The starting design was an antibody Fv, modelled against a bacterial YdhG-like domain-containing protein. Its heavy chain sat across a target helix and reached a neighbouring strand, while its light chain met the loop leading into that helix.

Target sequence: MPGWKRQIGQRIDAIVTRVCPDVQKAVKWNTPLYGKEDGRFFAMYCYRNYVQLTFLRGTSLTPVPPVSSKMEGTRYVHIRENDVLDEALIADWIVQASRLPGVKL

Starting design: VH: QVQLVQSGAEVKKPGSSVKVSCKASGYTFTDYAISWVRQAPGQGLEYLGYIILKSGYTNYNDKFKGRVTITADKSTSTAYMELSSLRSEDTAVYYCARLWVDWYSRRLDVWGQGTMVTVSS VL: DVVMTQSPLSLPVTLGQPASISCRSSQSLVRSNGDNLLYWFQQRPGQSPRRLIYKASNRASGVPDRFSGSGSGTDFTLKISRVEAEDVGVYYCMQLLQTPATFGQGTKLEIK

In silico complex, binder last:
């Protein structure tokens, strides 16, 4: 895994931990999952050319994350090597998502 | 109609603090962020920082780190900027401005009328 | 911090003539989707700034069509096709790609 993907993953994990200190972390299907007692709300996955952030109830967030999914309610963000990371917006999305009903996977 | 209305002018001594308010109306307060920008007499614009109203997340310009605090009261739709340890070079008009944040863009679209803060001995 | 450099800093113009203001950034302002996070503001004498152009080339609501923005990457231009008396003021470019937001020095537009 290229170092830029690892750095982005570490920054996102730090944001999640900071804004949701009680978050439950797990790895399923080689994918870091973030949740609470009622289910998951966020995930990350490293693809070849981008890091994917998954918001399982993304259509209920304000603003709605930009990339659509075949899974109802789910939205993605694709972070590429030269993207400037908007940590404030990601933090706000995590807070919102953590307050929505979780999704069982 | 979207409006940002700021508190009145202030005269302060060096070493003191000032807290400027910015009351928003005409939109859903928590859908946006509020930024603070200042302009010294005869000078250009300088960014202080912002608060994302939904989460309370703040980001500050490192130049002002430790001296600026941005807060908000959702029940009154009011944002605040406090600048401490004032110096004469902090004399400026202080503006609040509404910040739209999207993954692909950010915009400062509505500005308050400005608050003159004068720091003199 | 991204440094924004405007030229000219003073721009005397005859009524009805065009005006052009240049803005250069120390880093590219383009997002991966092709948008340039470069903005133009107008500050009339004694007033707060107001938005003219967002994302390099889009006029804000209520801005006359004699104002236009162009450019990409590090080099941007604000043009006024025919200057009117109400256009007197200081024009600023601003980047919002990275925090803190940073502004150009301002270009004071005056009628000769």
């Amino acid at each position: 895994m290229p170092g830029w993907k690892r750095q982005i993953g570490q920054r996102i994990d730090a944001i999640v931990t900071r804004v949701c200190p009680d978050v439950q972390k797990a790895v399923k299907w080689n994918t870091p999952l973030y949740g609470k007692e009622d289910g998951r709300f966020f995930a990350m996955y490293c693809y070849r050319n981008y890091v994917q952030l998954t918001f399982l109830r993304g259509t209920s967030l304000t603003p709605v994350p930009p990339v659509s999914s075949k899974m109802e309610g789910t939205r993605y963000v694709h972070i590429r090597e030269n993207d400037v990371l908007d940590e404030a917006l990601i933090a706000d999305w995590i807070v919102q998502a953590s307050r929505l009903p979780g999704v069982k996977l | 109609q979207v409006q940002l209305v700021q508190s009145g002018a202030e005269v302060k001594k060096p070493g003191s603090s000032v807290k400027v308010s910015c009351k928003a109306s005409g939109y859903t307060f928590t859908d946006y962020a509020i930024s603070w920008v200042r302009q010294a007499p005869g000078q250009g614009l300088e960014y202080l920082g912002y608060i994302i109203l939904k989460s309370g997340y703040t980001n500050y310009n490192d130049k002002f780190k430790g001296r600026v605090t941005i807060t908000a009261d959702k029940s009154t739709s009011t944002a605040y900027m406090e600048l401490s340890s004032l110096r004469s070079e902090d004399t400026a008009v202080y503006y609040c401005a509404r910040l739209w944040v999207d993954w692909y863009s950010r915009r400062l679209d509505v500005w308050g009328q400005g608050t003159m803060v004068t720091v003199s001995s | 911090d991204v440094v924004m450099t405007q030229s000219p800093l003073s721009l005397p113009v005859t009524l009805g003539q065009p005006a052009s203001i240049s803005c250069r950034s120390s880093q590219s302002l383009v997002r991966s989707n092709g948008d340039n996070l470069l903005y133009w503001f107008q500050q009339r004498p004694g007033q707060s700034p107001r938005r003219l152009i967002y994302k390099a080339s889009n006029r804000a609501s209520g801005v006359p069509d004699r104002f236009s923005g162009s450019g990409s990457g590090t080099d941007f231009t604000l043009k006024i096709s025919r200057v009117e008396a109400e256009d007197v003021g200081v024009y600023y470019c601003m980047q919002l790609l990275q925090t803190p937001a940073t502004f150009g020095q301002g270009t004071k537009l005056e009628i000769k």

Residues are numbered sequentially along each chain; H: and L: mark the binder's heavy and light chains, and target residues carry no prefix. CDR-H2 lay along the helix at Ala88, Ala91, Asp92 and Gln96. CDR-H3 met a nonpolar patch between Pro66 and Trp93 and paired with Asp86, and the light chain touched Asp83 and Val84. All structures and outcomes described here came from computation, and none was measured in the laboratory. Each trial altered the best design so far, called the template.

The first trial made the replacements H:Trp103Val/L:Ser32His. The tryptophan had rested against Pro66, Val77, Ile79, Leu89, Ile90 and Trp93, and the serine had hydrogen-bonded to Asp83. The pair was predicted to render the binder far less potent than the template. No reliable binding geometry emerged. Valine was probably too small to fill the space left by the indole ring, although the histidine may have contributed.

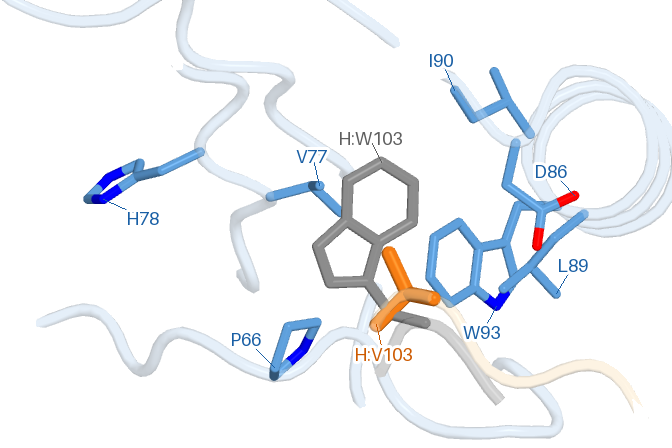
H:Trp103Val near Pro66, Val77, Leu89 and Trp93, with the old side chain in gray, the new one in orange and target residues in blue. Each close-up shows one of several predicted models, with close polar atoms joined by dashes; only those that persist from model to model count as bonds in the text.

The second trial, H:Val101Gly/H:Tyr104Trp, changed CDR-H3 residues that had touched Leu89 and Pro66, respectively. Modelling placed it far below the template, and its position on the target was uncertain. Glycine may have removed a nonpolar contact and loosened the loop, or the larger ring may have fitted poorly beside Pro66.

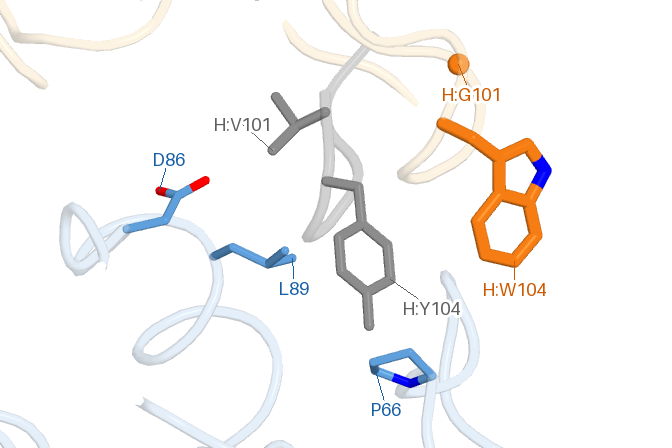
H:Val101Gly/H:Tyr104Trp superimposed on the template's pose, with Pro66, Asp86 and Leu89.

In the third trial, H:Trp103Ile/H:Tyr104Phe replaced the tryptophan on the nonpolar patch and its neighbour on Pro66. Predicted binding was greatly diminished, and no contacts could be assigned with confidence. Both new side chains were hydrophobic, which suggested that the broad indole, the tyrosine hydroxyl or both supplied something that hydrophobicity alone could not.

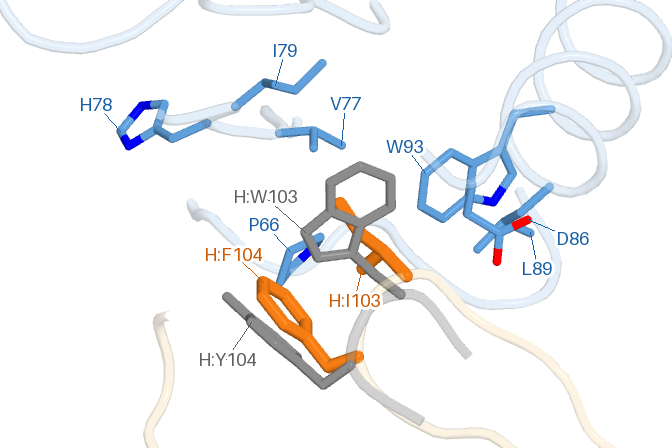
H:Trp103Ile/H:Tyr104Phe superimposed on the template's pose, with Pro66, Val77, Ile79, Leu89 and Trp93.

The fourth trial, H:Val101Tyr/H:Trp103Val, altered two residues that had both lain against Leu89. This binder was a far weaker predicted hit than the template and found no dependable placement. An aromatic ring at H:101 apparently could not stand in for the one removed at H:103, and it may have added crowding of its own.

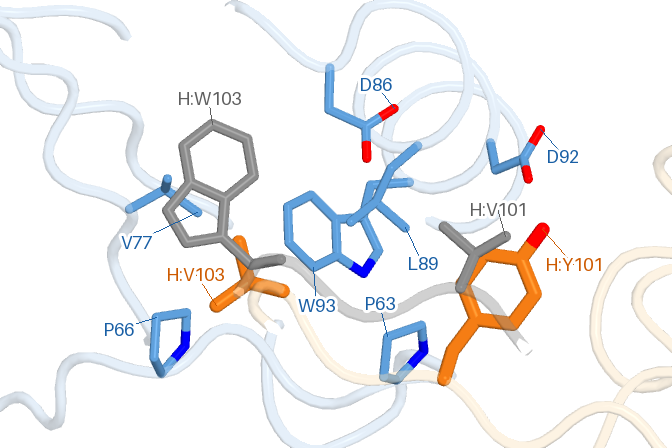
H:Val101Tyr/H:Trp103Val with Pro63, Pro66, Leu89 and Trp93.

The fifth trial made H:Asp31Leu in CDR-H1, where the aspartate had only grazed Thr62. The predicted effect was stronger binding, and the variant became the template. Leucine made similarly faint contact with Thr62, so the contacts did not explain the gain. One possibility was that an uncharged side chain cost less to shield from water at the rim of the interface.

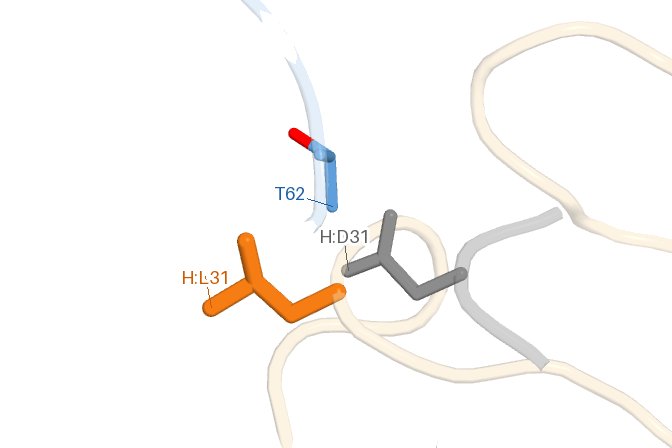
H:Asp31Leu beside Thr62.

The sixth trial, H:Arg106Phe, replaced the arginine that had formed a salt bridge with Asp86. The replacement was expected to leave the binder much less potent than the template. The complex could no longer be modelled with confidence. Phenylalanine offers a carboxylate neither charge nor hydrogen bonds, so this single change pointed to the salt bridge as an anchor.

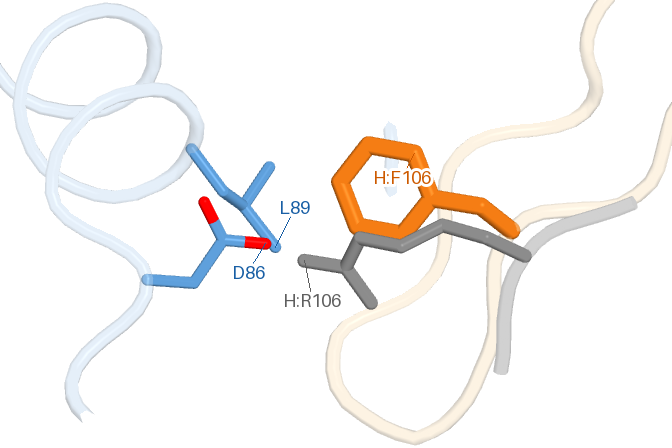
H:Arg106Phe with Asp86 and Leu89.

The seventh trial introduced H:Asp102Tyr at a residue that had lightly brushed Pro63 and Leu89. The calculation put it far below the template, without a settled binding mode. Such faint contacts did not account for the loss; the aspartate may instead have supported the shape of CDR-H3.

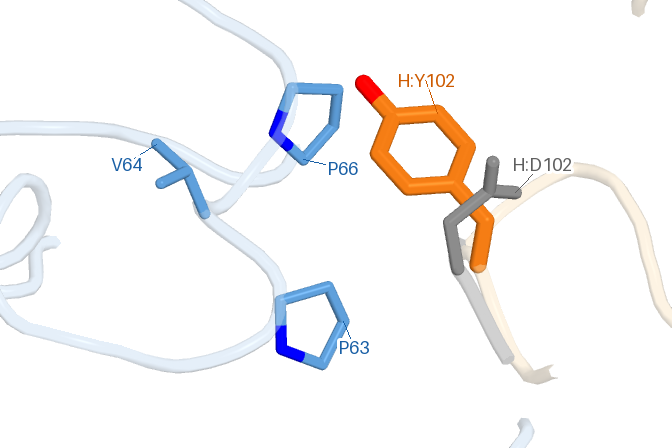
H:Asp102Tyr with Pro63, Val64 and Pro66.

The eighth trial, H:Asp102Pro, replaced the same aspartate near Pro63 and Leu89. Computed binding fell sharply, and the placement was again unreliable. Tyrosine adds bulk and proline restricts the backbone, but both remove a small, charged side chain. Their shared result was consistent with a role for aspartate in positioning the adjacent H:Trp103.

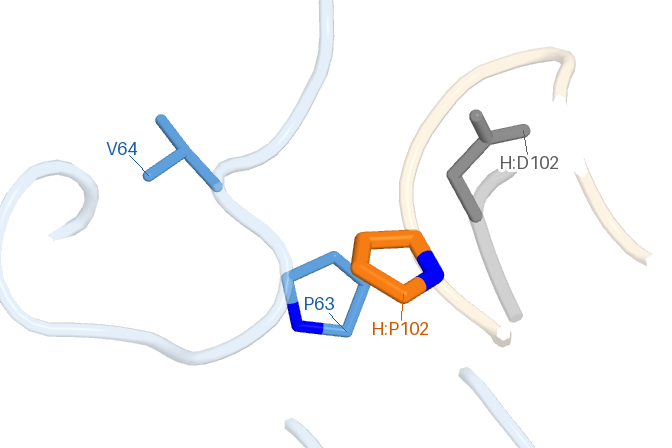
H:Asp102Pro superimposed on the template's pose, with Pro63 and Val64.

The ninth trial combined H:Tyr57Ile/L:Thr99Val. In the template, the tyrosine had lain against Ala88, Ala91 and Asp92, while the threonine had made no lasting target contact. The resulting binder was a far stronger predicted hit and became the template. Isoleucine kept the same helix contacts, and valine remained without a steady partner. Elsewhere, H:Trp100 settled against Pro63 and H:Lys54 lost a hydrogen bond to Thr62. A compact, branched side chain may have suited the small alanines better, but the gain could not be assigned to either replacement alone.

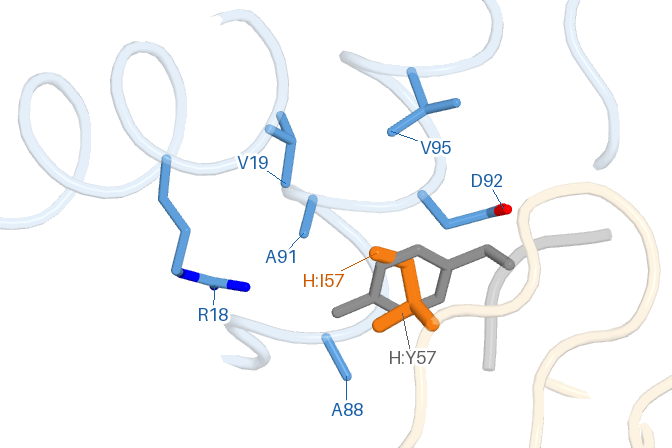
H:Tyr57Ile with Val19, Ala88, Ala91, Asp92 and Val95.

The tenth trial, H:Gly56Asp/H:Ile57Tyr, changed a glycine with no persistent target contact and the isoleucine on Ala88, Ala91 and Asp92. The expected effect was much weaker binding. Aspartate found no stable partner, and tyrosine touched only the alanines. H:Trp100 lost its packing against Pro63, while H:Lys54 met Thr62. Because L:Val99 was still present, the result fitted a preference for isoleucine at H:57, though replacing the glycine could also have strained the loop or brought unwelcome charge near an acidic surface.

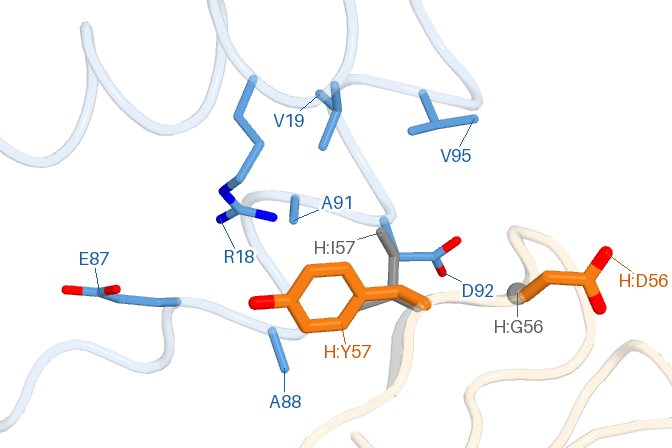
H:Gly56Asp/H:Ile57Tyr with Arg18, Glu87, Ala88, Ala91 and Asp92.

In the eleventh trial, H:Ile57Leu/H:Arg106Gln altered both that helix contact and the salt bridge to Asp86. The prediction ranked it far beneath the template and gave no trustworthy arrangement of the complex. Glutamine is polar but uncharged, so, as with phenylalanine, loss of the charge pair was a plausible cause. The effect of leucine could not be separated.

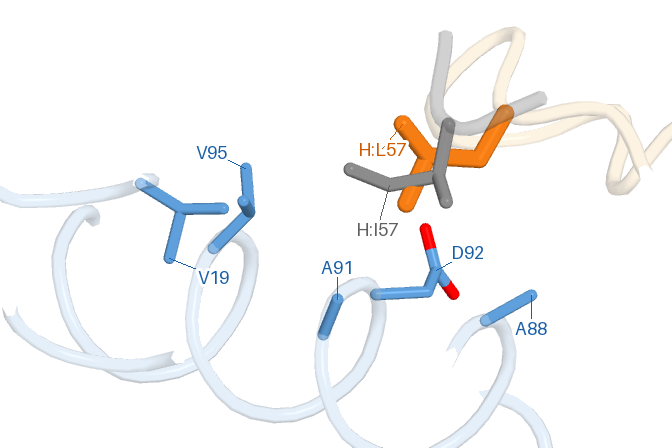
H:Ile57Leu with Ala88, Ala91, Asp92 and Val95.

The twelfth trial made H:Val101His, where valine had rested on Leu89. Predicted binding was roughly preserved, and the template was kept. Histidine formed a hydrogen bond to Asp86 and H:Lys54 gained contact with Thr62, but packing was lost between H:Leu31 and Thr62, H:Ser55 and Asp92, and H:Trp100 and Pro63. These gains and losses may have cancelled.

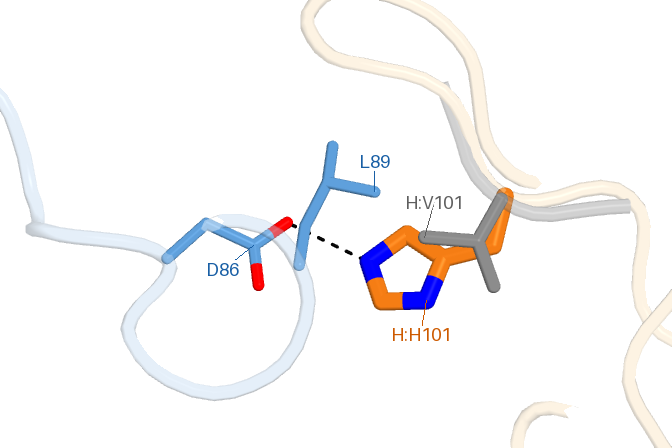
H:Val101His with Asp86 and Leu89.

The thirteenth trial, H:Trp103Val/L:Ser32Lys, replaced the tryptophan on the nonpolar patch and a serine that by then only skimmed Asp83. This binder was computed to be a much weaker hit than the template, with no well-defined position on the target. Lysine could in principle have paired with Asp83, but any such benefit apparently failed to offset removal of the indole.

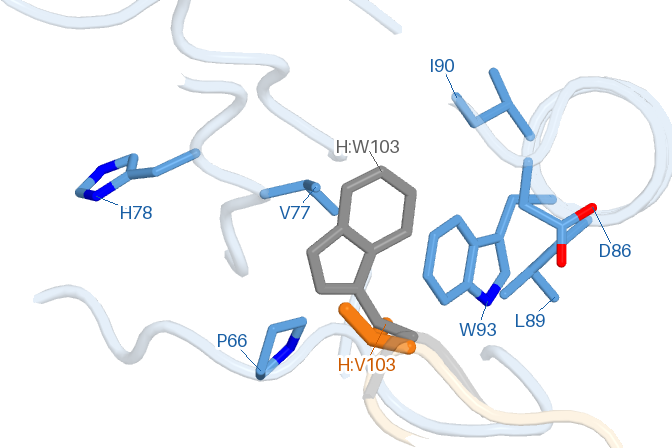
H:Trp103Val with Pro66, Val77, Leu89, Ile90 and Trp93.

The fourteenth trial introduced H:Ser55Arg/H:Tyr104Phe. The serine had hydrogen-bonded to Asp92 through both backbone and side chain and had nestled against Asp92 and Val95; the tyrosine had touched Pro66. The modelled effect was far weaker binding, and the new contacts could not be resolved. Despite its complementary charge, arginine was probably too long to reproduce the serine's close fit, although the missing tyrosine hydroxyl may also have mattered.

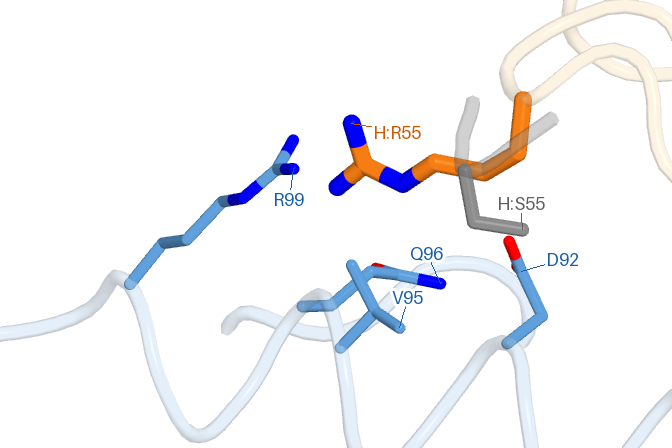
H:Ser55Arg with Asp92, Val95, Gln96 and Arg99.

The fifteenth trial, H:Lys54Asn, shortened a side chain that had leaned on Gln96. It was predicted to leave the binder about as potent as the template, which was retained. Asparagine made only glancing contact with Asp92, Gln96 and Arg99, suggesting that neither the lysine's reach nor its charge was essential.

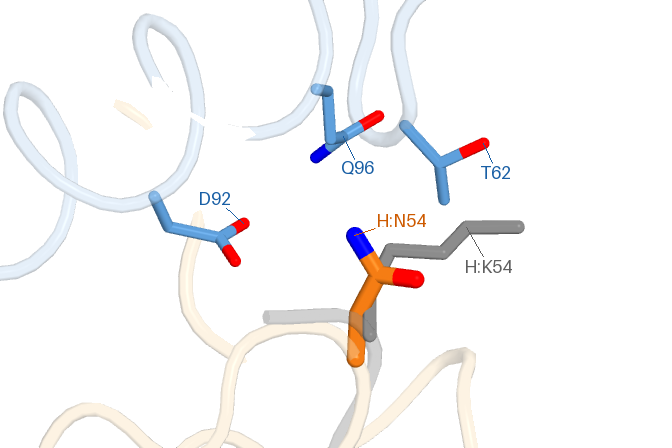
H:Lys54Asn with Thr62, Asp92 and Gln96.

The sixteenth trial combined H:Trp100Tyr/L:Pro100Leu. The tryptophan had lain against Pro63, and the proline had lacked any consistent target contact. Modelling placed the variant above the template, and both replacements were carried forward. Tyrosine only just reached Pro63, and leucine made no steady contact. H:Lys54 gained packing against Thr62, whereas that of H:Leu31 on Thr62, H:Ser55 on Asp92 and H:Trp103 on Leu89 was lost. The contacts did not explain the improvement, which may have arisen from a change in loop shape in either chain.

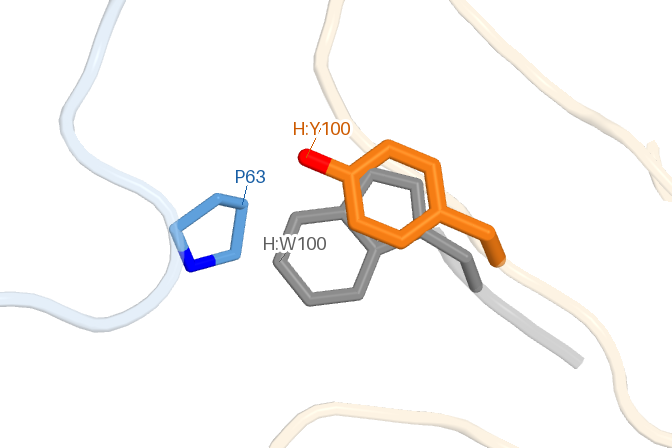
H:Trp100Tyr beside Pro63.

The best design overall thus carried H:Asp31Leu/H:Tyr57Ile/H:Trp100Tyr/L:Thr99Val/L:Pro100Leu. It was predicted to bind far better than the starting design, and its interface was modelled with confidence.

Final design: VH: QVQLVQSGAEVKKPGSSVKVSCKASGYTFTLYAISWVRQAPGQGLEYLGYIILKSGITNYNDKFKGRVTITADKSTSTAYMELSSLRSEDTAVYYCARLYVDWYSRRLDVWGQGTMVTVSS VL: DVVMTQSPLSLPVTLGQPASISCRSSQSLVRSNGDNLLYWFQQRPGQSPRRLIYKASNRASGVPDRFSGSGSGTDFTLKISRVEAEDVGVYYCMQLLQVLATFGQGTKLEIK

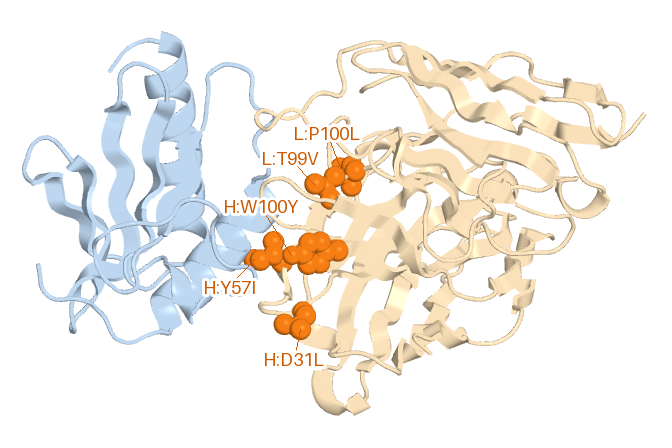
The final complex, with the target in pale blue, the binder in pale orange and side chains that differ from the start as orange spheres.

Taken together, the predictions favoured a binder anchored through CDR-H3, with a large aromatic at H:103 on the patch formed by Pro66, Val77, Ile79, Ile90 and Trp93, a positively charged arginine at H:106 opposite Asp86, and aspartate at H:102. Single replacements supported the last two preferences. The first rested on paired replacements, all of which fared very poorly, as did the pairs that altered H:Tyr104 on Pro66. Along the helix, the favoured design had a small hydrogen-bonding residue at H:55 for Asp92 and a branched aliphatic at H:57 for Ala88 and Ala91, with glycine between them. Its light chain kept hydrogen bonds from L:Arg31 and L:Ser32 to the Val84 backbone and Asp83.

The predicted gains came around these anchors, from leucine at H:31 and from the paired changes at H:57 with L:99 and at H:100 with L:100. Asparagine at H:54 and histidine at H:101 were tolerated without benefit. The predictions argued against shrinking H:Trp103, neutralizing H:Arg106, putting tyrosine or proline at H:102 and, less certainly, adding bulk at H:55 or negative charge at H:56.